The target is a Tsi6 family immunity protein from Gammaproteobacteria.

Target sequence: MDTAQQIEWAAKQVEALPHELSWRTSVLRQLQYCQAVLSGTEPPERLEELTMGIIAVRELEGWQPEELPSTISAVQYELQQRYLPYAAKVRLGIHRRT

Starting antibody Fv, with heavy (HC) and light (LC) chains each numbered sequentially: VH: DVQLQESGPSLVKPSQTLSLTCSVTGDPNPFVLWSWIRKFPGNRLEYMGYVFYGGYIEYNPSLKSRISITRDTSKNQYYLDLNSVTTEDTATYYCANDQTGYWGQGTLVTVSA VL: DIVLTQSPATLSVTPGNSVSLSCRASQSVSFKLHWYQQKSHESPRLLIKAATQLESGIPSRFSGSGSGTDFTLSINSVETEDFGMYFCQQFYSSHSTFGGGTKLEIK

Modelled complex:
């Protein structure tokens, strides 16, 4: 799946979760923002503010499907790598070295 | 395949800082919690804290005043610093990604005068 | 902290018999509980994820049940390699905790 397909799939899975989960709406809003960045309708500067990756890994462990936390985290990482400037990547500790 | 290995001193004096390194090899999944866990004599396990990509770190509240977990993304290394140790900090220290069941072999650190 | 109480502390069993190990949480942890085995001089080995999910490569004689506050690890027809320590871990709260362990030993 490409990143846009991953966002759509992940949003569907999160929408199916119990509505009383306090973080559910936040994760959905962040996925929607990521889709808007990919489509060019939102600027990428707020990608540095994403928390959906840590929320997913911490809160979704043990839920089904098992790949949902890693998919959400991978979307965040991919977009941050693609669109954030070097200085922001350094602040987040995601700057890659070869 | 992912491999984790702890390294550092096996003996530390009271009041000093215990410093350990976790080296990760293979093709690590960056989207996991990289945790430090210790096992005391008598088989009690304690979760010490974790680091996650994007600057997220969480510490065990009982250790929060003296623990630091950091990483070097260029080396695939994660670090534990535990300040002001006492003999009660004698334990086997593990680095782990407990979500995927990958644990290092563990390193025994003895705190003794 | 969420306290996990494992019982019994020690369980003696003749190989071939079946056993159940208990883990009780001080508050609900939903299904967010792992089971580990640790043999002498080895690292912990993940057996059961999320209360009931058998980890890949773990023999089917191991199973997990329960939710909320009461959890059980079952071993059908204990084999000699099964002796050692067993721990539960909750990952429900932001501060994960472990149970005190159950030692499974030969009778």
């Amino acid at each position: 799946m490409d990143t846009a397909q991953q966002i759509e799939w992940a949003a569907k899975q999160v929408e199916a979760l119990p509505h009383e989960l306090s973080w559910r709406t936040s994760v959905l809003r962040q996925l929607q923002y990521c889709q808007a960045v990919l489509s060019g309708t939102e600027p990428p500067e707020r990608l540095e503010e994403l928390t959906m990756g840590i929320i997913a890994v911490r809160e979704l462990e043990g839920w089904q499907p098992e790949e949902l936390p890693s998919t959400i985290s991978a979307v965040q990482y991919e977009l941050q790598q693609r669109y954030l400037p070097y200085a922001a990547k350094v602040r987040l500790g995601i700057h890659r070295r070869t | 395949d992912v491999q984790l290995q702890e390294s550092g001193p096996s003996l530390v004096k009271p009041s000093q800082t215990l410093s350990l390194t976790c080296s990760v090899t293979g093709d690590p999944n960056p989207f996991v919690l990289w945790s430090w866990i210790r096992k005391f004599p008598g088989n009690r396990l304690e979760y010490m804290g974790y680091v996650f990509y994007g600057g997220y770190i969480e510490y065990n509240p009982s250790l929060k005043s003296r623990i630091s977990i950091t990483r070097d993304t260029s080396k695939n290394q994660y670090y534990l610093d535990l300040n002001s140790v006492t003999t009660e900090d004698t334990a086997t220290y593990y680095c782990a990604n407990d979500q995927t069941g990958y644990w290092g072999q563990g390193t025994l650190v003895t705190v003794s005068a | 902290d969420i306290v996990l109480t494992q019982s019994p502390a020690t369980l003696s069993v003749t190989p071939g018999n079946s056993v159940s190990l208990s883990c009780r949480a001080s508050q609900s942890v939903s299904f967010k509980l792992h089971w580990y085995q640790q043999k002498s001089h080895e690292s912990p080995r993940l057996l059961i994820k999320a209360a009931t999910q058998l980890e890949s490569g773990i023999p089917s004689r191991f199973s997990g049940s329960g939710s909320g506050t009461d959890f059980t690890l079952s071993i059908n027809s204990v084999e000699t390699e099964d002796f050692g320590m067993y721990f539960c871990q909750q990952f429900y709260s932001s501060h994960s905790t472990f149970g005190g362990g159950t030692k499974l030993e030969i009778k």

All structures and binding outcomes here are predictions from modeled interfaces, not measurements.

## Variant 1: HC position 55

The first variant had asparagine in place of HC Gly55, a CDR-H2 residue that made a backbone-to-backbone hydrogen bond with target Leu92. Predicted affinity rose, and this became the working design. Asparagine kept that bond, packed against Leu92 and added a hydrogen bond to the backbone of target Arg91. A short polar side chain probably suited the accessible backbone here.

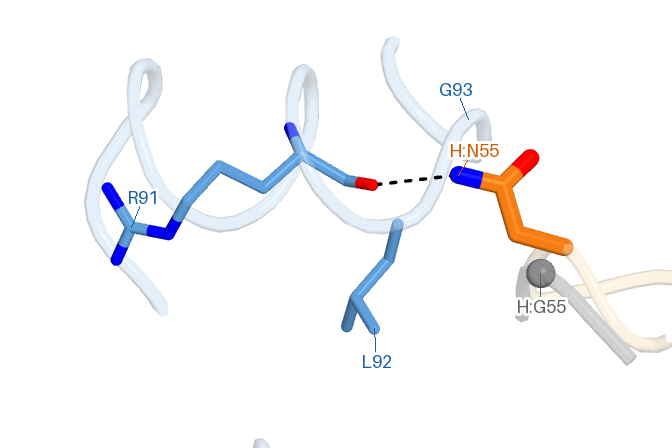
Asparagine (orange) in place of HC Gly55 (gray), with target Arg91, Leu92 and Gly93 (blue). Each close-up shows one of several predicted models, with close polar atoms joined by dashes; the text counts only contacts that most of the models share.

## Variant 2: LC position 93

Aspartate was put in place of LC Ser93, whose backbone in CDR-L3 hydrogen-bonded to target Arg58. The score was essentially unchanged, so serine stayed. Despite its opposite charge, aspartate formed no lasting contact with Arg58 or any other target residue.

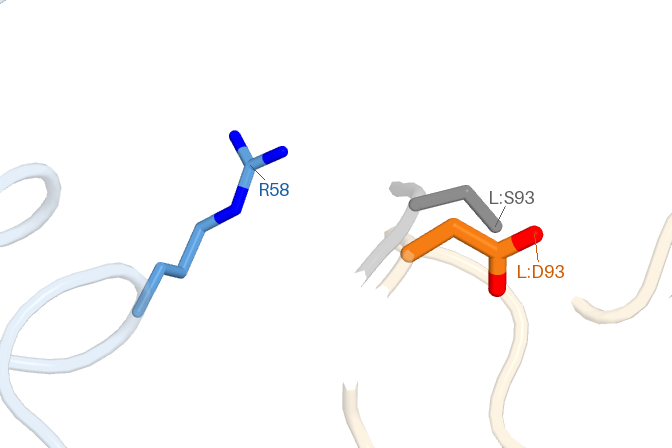
Aspartate in place of LC Ser93, with target Arg58.

## Variant 3: LC position 50

This variant carried glutamine in place of LC Ala50, which lay against target Gly62 from CDR-L2. It was a poorer predicted binder and was dropped. Glutamine still touched Gly62 and hydrogen-bonded to the backbone of target Glu61, but LC Phe31 lost its contact with Gly62. The longer side chain may have crowded a closely fitted loop.

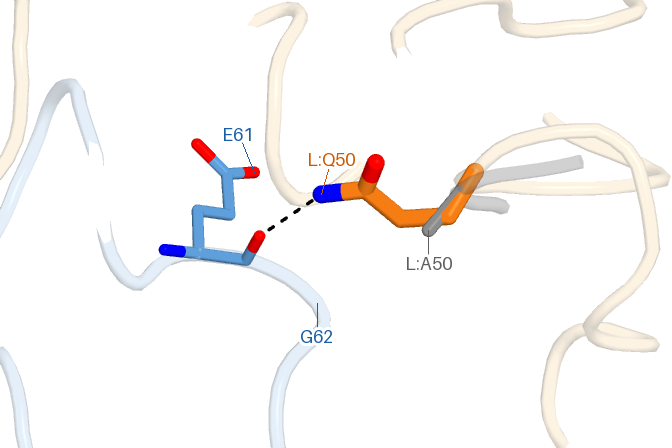
Glutamine in place of LC Ala50, with target Glu61 and Gly62.

## Variant 4: LC position 93

Next came arginine in place of LC Ser93, the residue whose backbone bonded to target Arg58. Predicted affinity held level, and the change was not kept. Arginine found no stable partner on the target. Since neither charge mattered, this side chain probably contributed little to the interface.

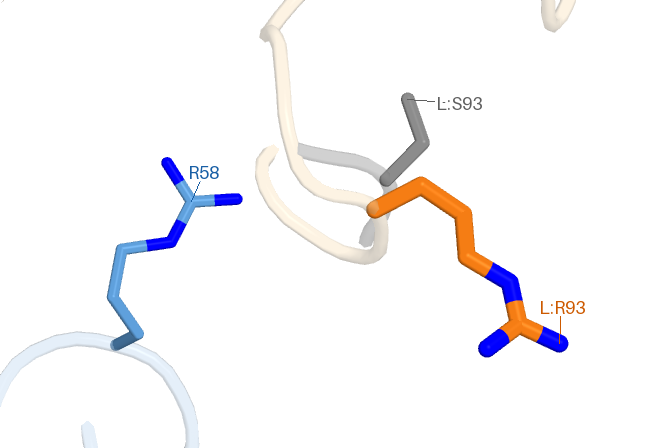
Arginine in place of LC Ser93, with target Arg58.

## Variant 5: LC position 32

Tyrosine went in place of LC Lys32, a CDR-L1 residue hydrogen-bonded to the backbone of target Glu59. By the model, this variant was far less likely to bind, so lysine remained.

Tyrosine kept the bond and packed on Glu59, while LC Gln53 gained packing on target Gly62. However, HC Gln99 in CDR-H3 lost its bond to the backbone of target Val57. Removing a positive charge beside target Glu59 and Glu61 was a plausible cost, as was accommodating a rigid ring.

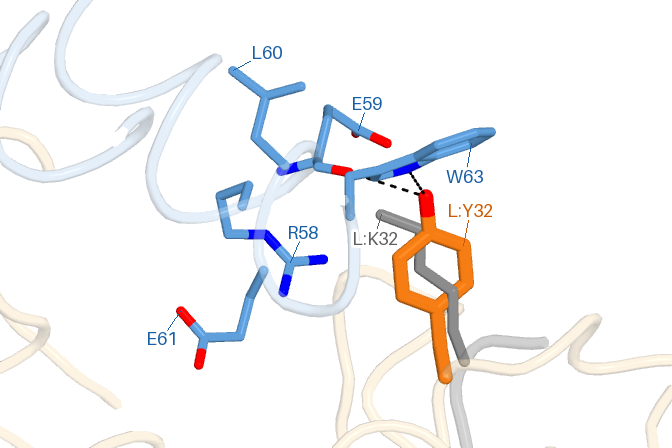
Tyrosine in place of LC Lys32, with target Arg58 through Glu61 and Trp63.

## Variant 6: HC position 33

Here asparagine stood in place of HC Leu33, which packed from CDR-H1 against target Val57 and Arg58. Predicted affinity fell sharply, and the variant was discarded.

Asparagine only grazed target Ile54 and Val57. Some packing appeared elsewhere, but HC Tyr56 and Gln99 lost hydrogen bonds to the target backbone, and Gln99 stopped packing on target Glu61. A polar amide was probably a poor substitute for leucine against this hydrophobic patch.

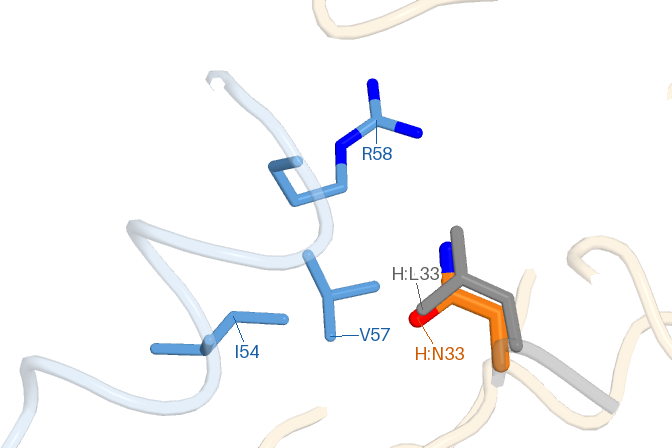
Asparagine in place of HC Leu33, with target Ile54, Val57 and Arg58.

## Variant 7: HC position 56

The change was glutamine in place of HC Tyr56, a CDR-H2 residue that packed on target Ile54 and hydrogen-bonded to the backbone of target Leu50. It was expected to hurt binding and was not adopted. Glutamine retained the packing but not the bond, suggesting that tyrosine's reach and shape let it do both jobs.

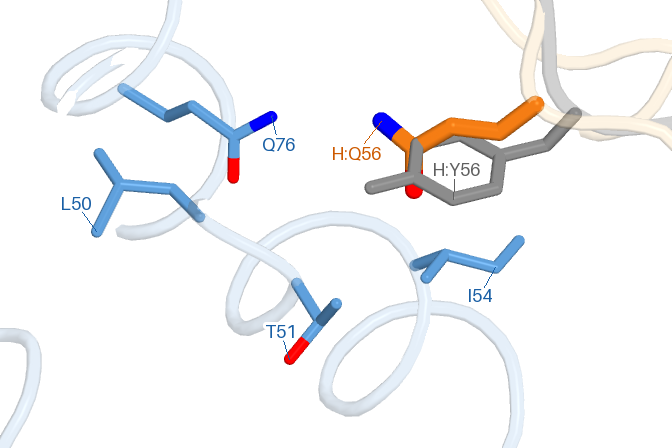
Glutamine in place of HC Tyr56, with target Leu50, Thr51, Ile54 and Gln76.

## Variant 8: HC position 33 and LC position 55

Proline in place of HC Leu33 was combined with valine in place of LC Glu55. The leucine had packed on target Val57 and Arg58, whereas the CDR-L2 glutamate had no persistent target contact. The pair was far inferior by the score, and neither change was kept.

Proline touched only Val57, and valine made no stable contact. HC Gln99 again lost its bond to Val57 and its packing on target Glu61. The resemblance to variant 6 pointed toward the loss of leucine, although the two changes were not separated.

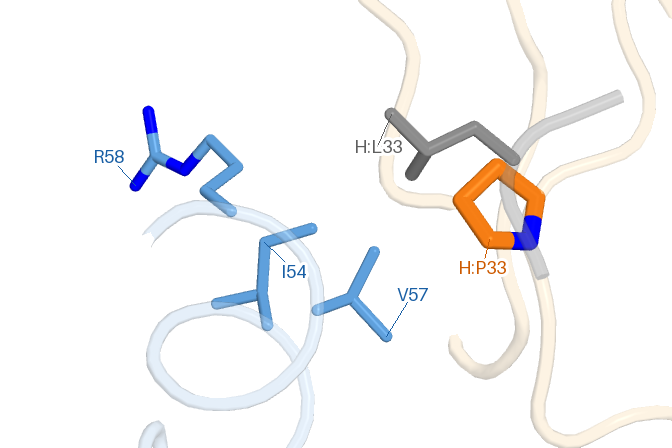
Proline in place of HC Leu33, with target Ile54, Val57 and Arg58.

## Variant 9: HC position 52

Tryptophan was tried in place of HC Phe52, whose ring in CDR-H2 rested on target Gly53, Ile54 and Val57. The variant was about as likely to bind, by the model, and phenylalanine stayed. Tryptophan covered the same residues, so this helical surface apparently tolerated a larger ring without rewarding it.

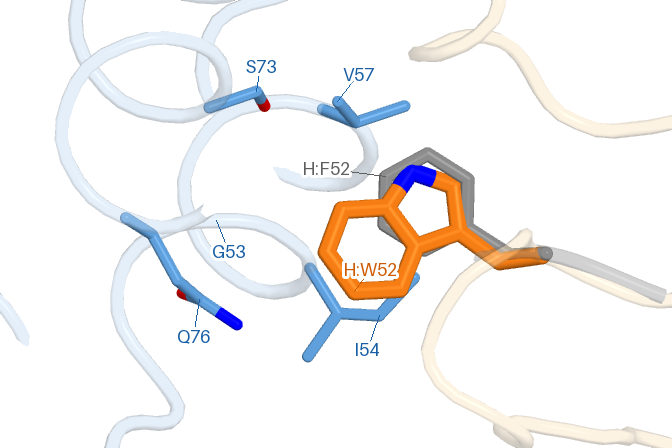
Tryptophan in place of HC Phe52, with target Gly53, Ile54, Val57, Ser73 and Gln76.

## Variant 10: HC position 52

Another variant had leucine in place of HC Phe52, the ring over target Gly53, Ile54 and Val57. Predicted affinity fell, leaving the working design as it was.

Leucine no longer reached Gly53. Although HC Pro30 gained contact with target Tyr77, HC Asn55, Tyr56 and Gln99 each lost a hydrogen bond to the target backbone. Glycine leaves a shallow space on a helix, which a flat ring probably filled better than a branched chain.

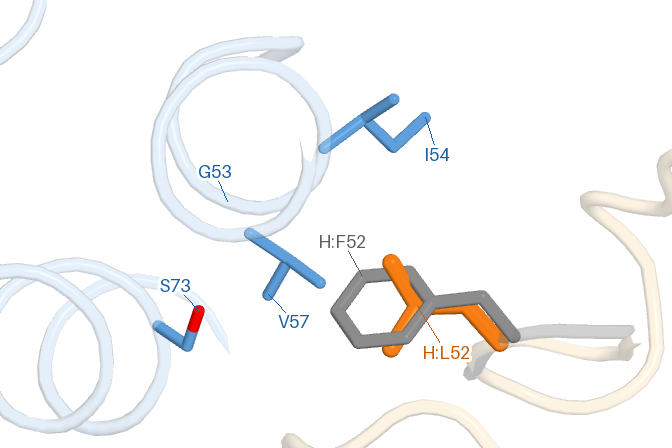
Leucine in place of HC Phe52, with target Gly53, Ile54, Val57 and Ser73.

## Variant 11: HC position 53

Methionine was introduced in place of HC Tyr53, which packed from CDR-H2 on target Tyr77 and Ile94. The result was a much better predicted binder and became the working design. Methionine kept Tyr77, gave up Ile94 and added packing on target Ser73 and Gln76. Its flexible, nonpolar chain may have followed this helix more closely than a rigid ring could.

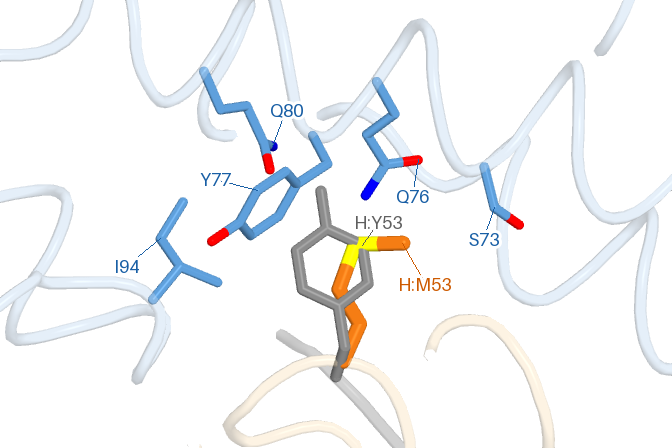
Methionine in place of HC Tyr53, with target Ser73, Gln76, Tyr77, Gln80 and Ile94.

## Variant 12: HC position 54

This variant placed threonine in CDR-H2 in place of HC Gly54, which only brushed target Leu92 and Gly93. The change was expected to hurt greatly, and glycine was retained.

Threonine hydrogen-bonded to the backbone of both residues and packed on Gly93, while HC Met53 lost contact with target Gln76. These contacts did not readily explain so large a decline. The loop may have needed a backbone conformation that glycine adopts easily and a β-branched residue resists.

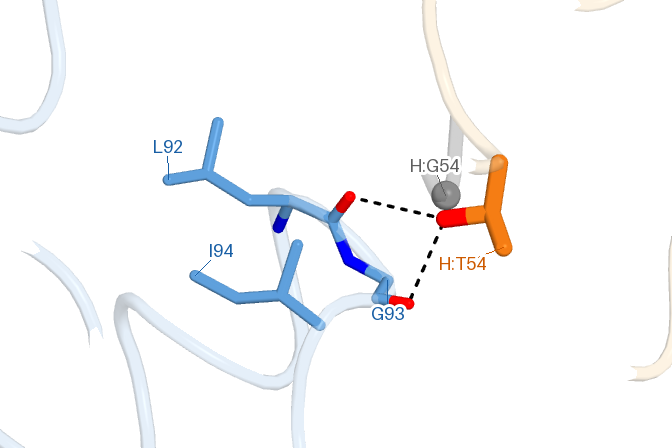
Threonine in place of HC Gly54, with target Leu92, Gly93 and Ile94.

## Variant 13: HC position 33 and LC position 92

Tryptophan in place of HC Leu33 came with proline in place of LC Tyr92. The leucine had packed on target Val57, and the CDR-L3 tyrosine had lightly touched target Arg58. Predicted affinity fell steeply, and both changes were dropped. The complex could not be modeled reliably, so no new contacts could be assigned. Crowding by tryptophan or loop distortion by proline could have been responsible.

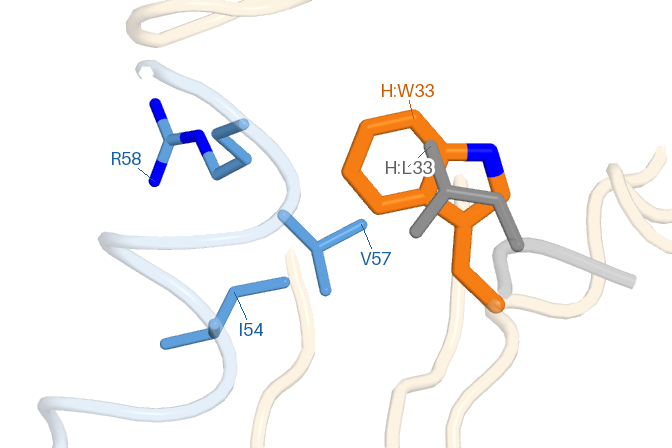
Tryptophan in place of HC Leu33, with target Ile54, Val57 and Arg58.

## Variant 14: HC position 52 and LC position 96

Tyrosine in place of HC Phe52 accompanied arginine in place of LC Ser96. The phenylalanine had covered target Gly53, Ile54 and Val57, while the CDR-L3 serine had no regular target partner. This variant was superior by the score, and both changes entered the working design.

Tyrosine preserved the aromatic packing and added a hydrogen bond to target Ser73, and arginine formed a salt bridge with target Glu61. HC Met53 exchanged target Gln76 for Ile94, HC Tyr50 left target Ile54, and LC Phe31 left target Gly62. Either new polar interaction could have helped, but neither was tested alone.

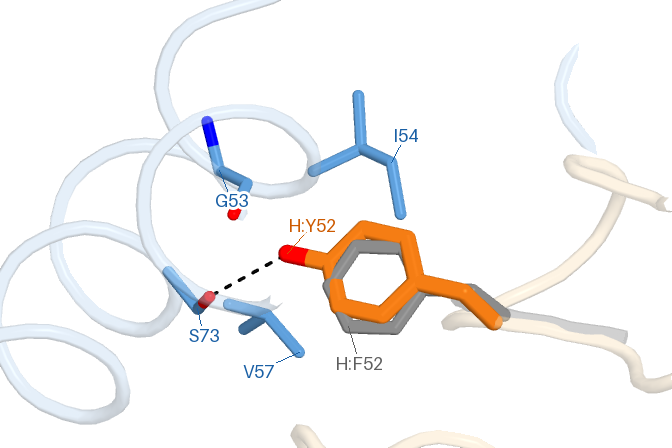
Tyrosine in place of HC Phe52, with target Gly53, Ile54, Val57 and Ser73.

## Variant 15: HC and LC positions 31

Glycine in place of HC Phe31 was paired with tyrosine in place of LC Phe31. The CDR-H1 ring had packed on target Ser73, Ala74 and Tyr77, and the CDR-L1 ring on target Trp63. Predicted affinity hardly moved, and neither change was carried forward.

Glycine made only glancing contact, but HC Asn29 now engaged target Ser70 and HC Pro30 packed on Ala74. Tyrosine kept the Trp63 packing and added a hydrogen bond to it. These gains may have offset the missing HC ring.

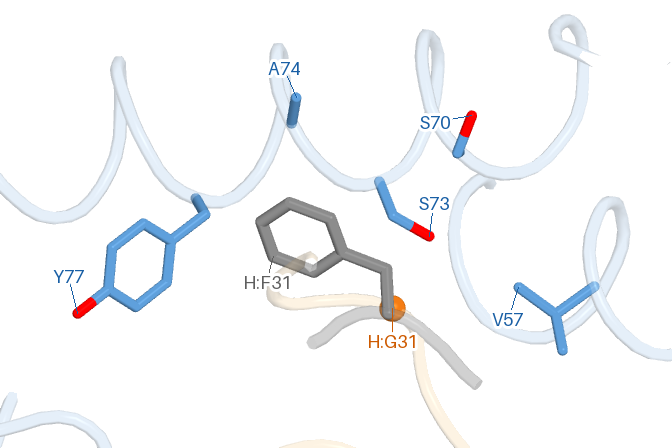
Glycine in place of HC Phe31, with target Val57, Ser70, Ser73, Ala74 and Tyr77.

## Variant 16: LC position 91

Tryptophan was put in place of LC Phe91, which packed from CDR-L3 on target Glu61. The model made this variant less likely to bind, so phenylalanine stayed. Tryptophan kept the packing and added a hydrogen bond to the backbone of target Arg58. The contacts left the decline unexplained, though the larger ring may have been a tight fit.

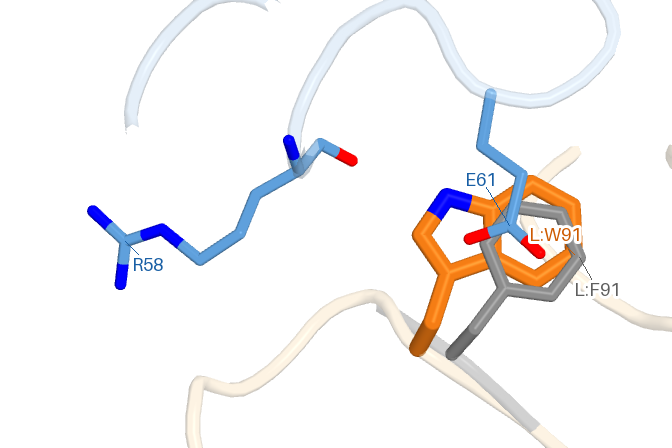
Tryptophan in place of LC Phe91, with target Arg58 and Glu61.

## The resulting design

The best design was variant 14, carrying HC Tyr52, Met53 and Asn55 and LC Arg96. It was a far better predicted binder than the starting antibody, with a confidently modeled interface.

Its sequence: VH: DVQLQESGPSLVKPSQTLSLTCSVTGDPNPFVLWSWIRKFPGNRLEYMGYVYMGNYIEYNPSLKSRISITRDTSKNQYYLDLNSVTTEDTATYYCANDQTGYWGQGTLVTVSA VL: DIVLTQSPATLSVTPGNSVSLSCRASQSVSFKLHWYQQKSHESPRLLIKAATQLESGIPSRFSGSGSGTDFTLSINSVETEDFGMYFCQQFYSSHRTFGGGTKLEIK

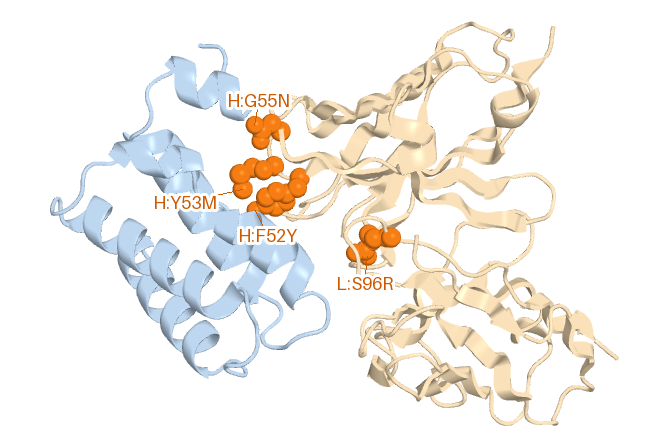
The final complex, with the target pale blue, the binder pale orange and side chains that differ from the start as orange spheres.

## What the predictions favored

Against target Gly53, Ile54 and Val57, the predictions favored hydrophobic cover from leucine at HC 33, an aromatic ring at HC 52 and tyrosine at HC 56. Beside target Ser73 and Tyr77, they preferred flexible methionine to tyrosine at HC 53. Near target Arg91 and Leu92, they favored glycine at HC 54 followed by a hydrogen-bonding asparagine at HC 55.

The target's acidic residues were met by positive and polar side chains. LC Lys32 paired with Glu59 and the LC framework residue Lys49 with Glu66, while HC Gln99 and LC His34, Phe91 and Arg96 surrounded Glu61. Of these, only Lys32 and Phe91 were varied alone, and both were favored over their replacements.

The predictions argued against replacing HC Leu33, removing the ring at HC 52, trading LC Lys32 for a ring, or adding bulk at HC 54, LC 50 or LC 91. Charge at LC 93 offered nothing. An extra hydrogen bond did not ensure a predicted gain, and several poorer variants lost the existing bond between HC Gln99 and target Val57, so the predictions favored additions that left this bond intact.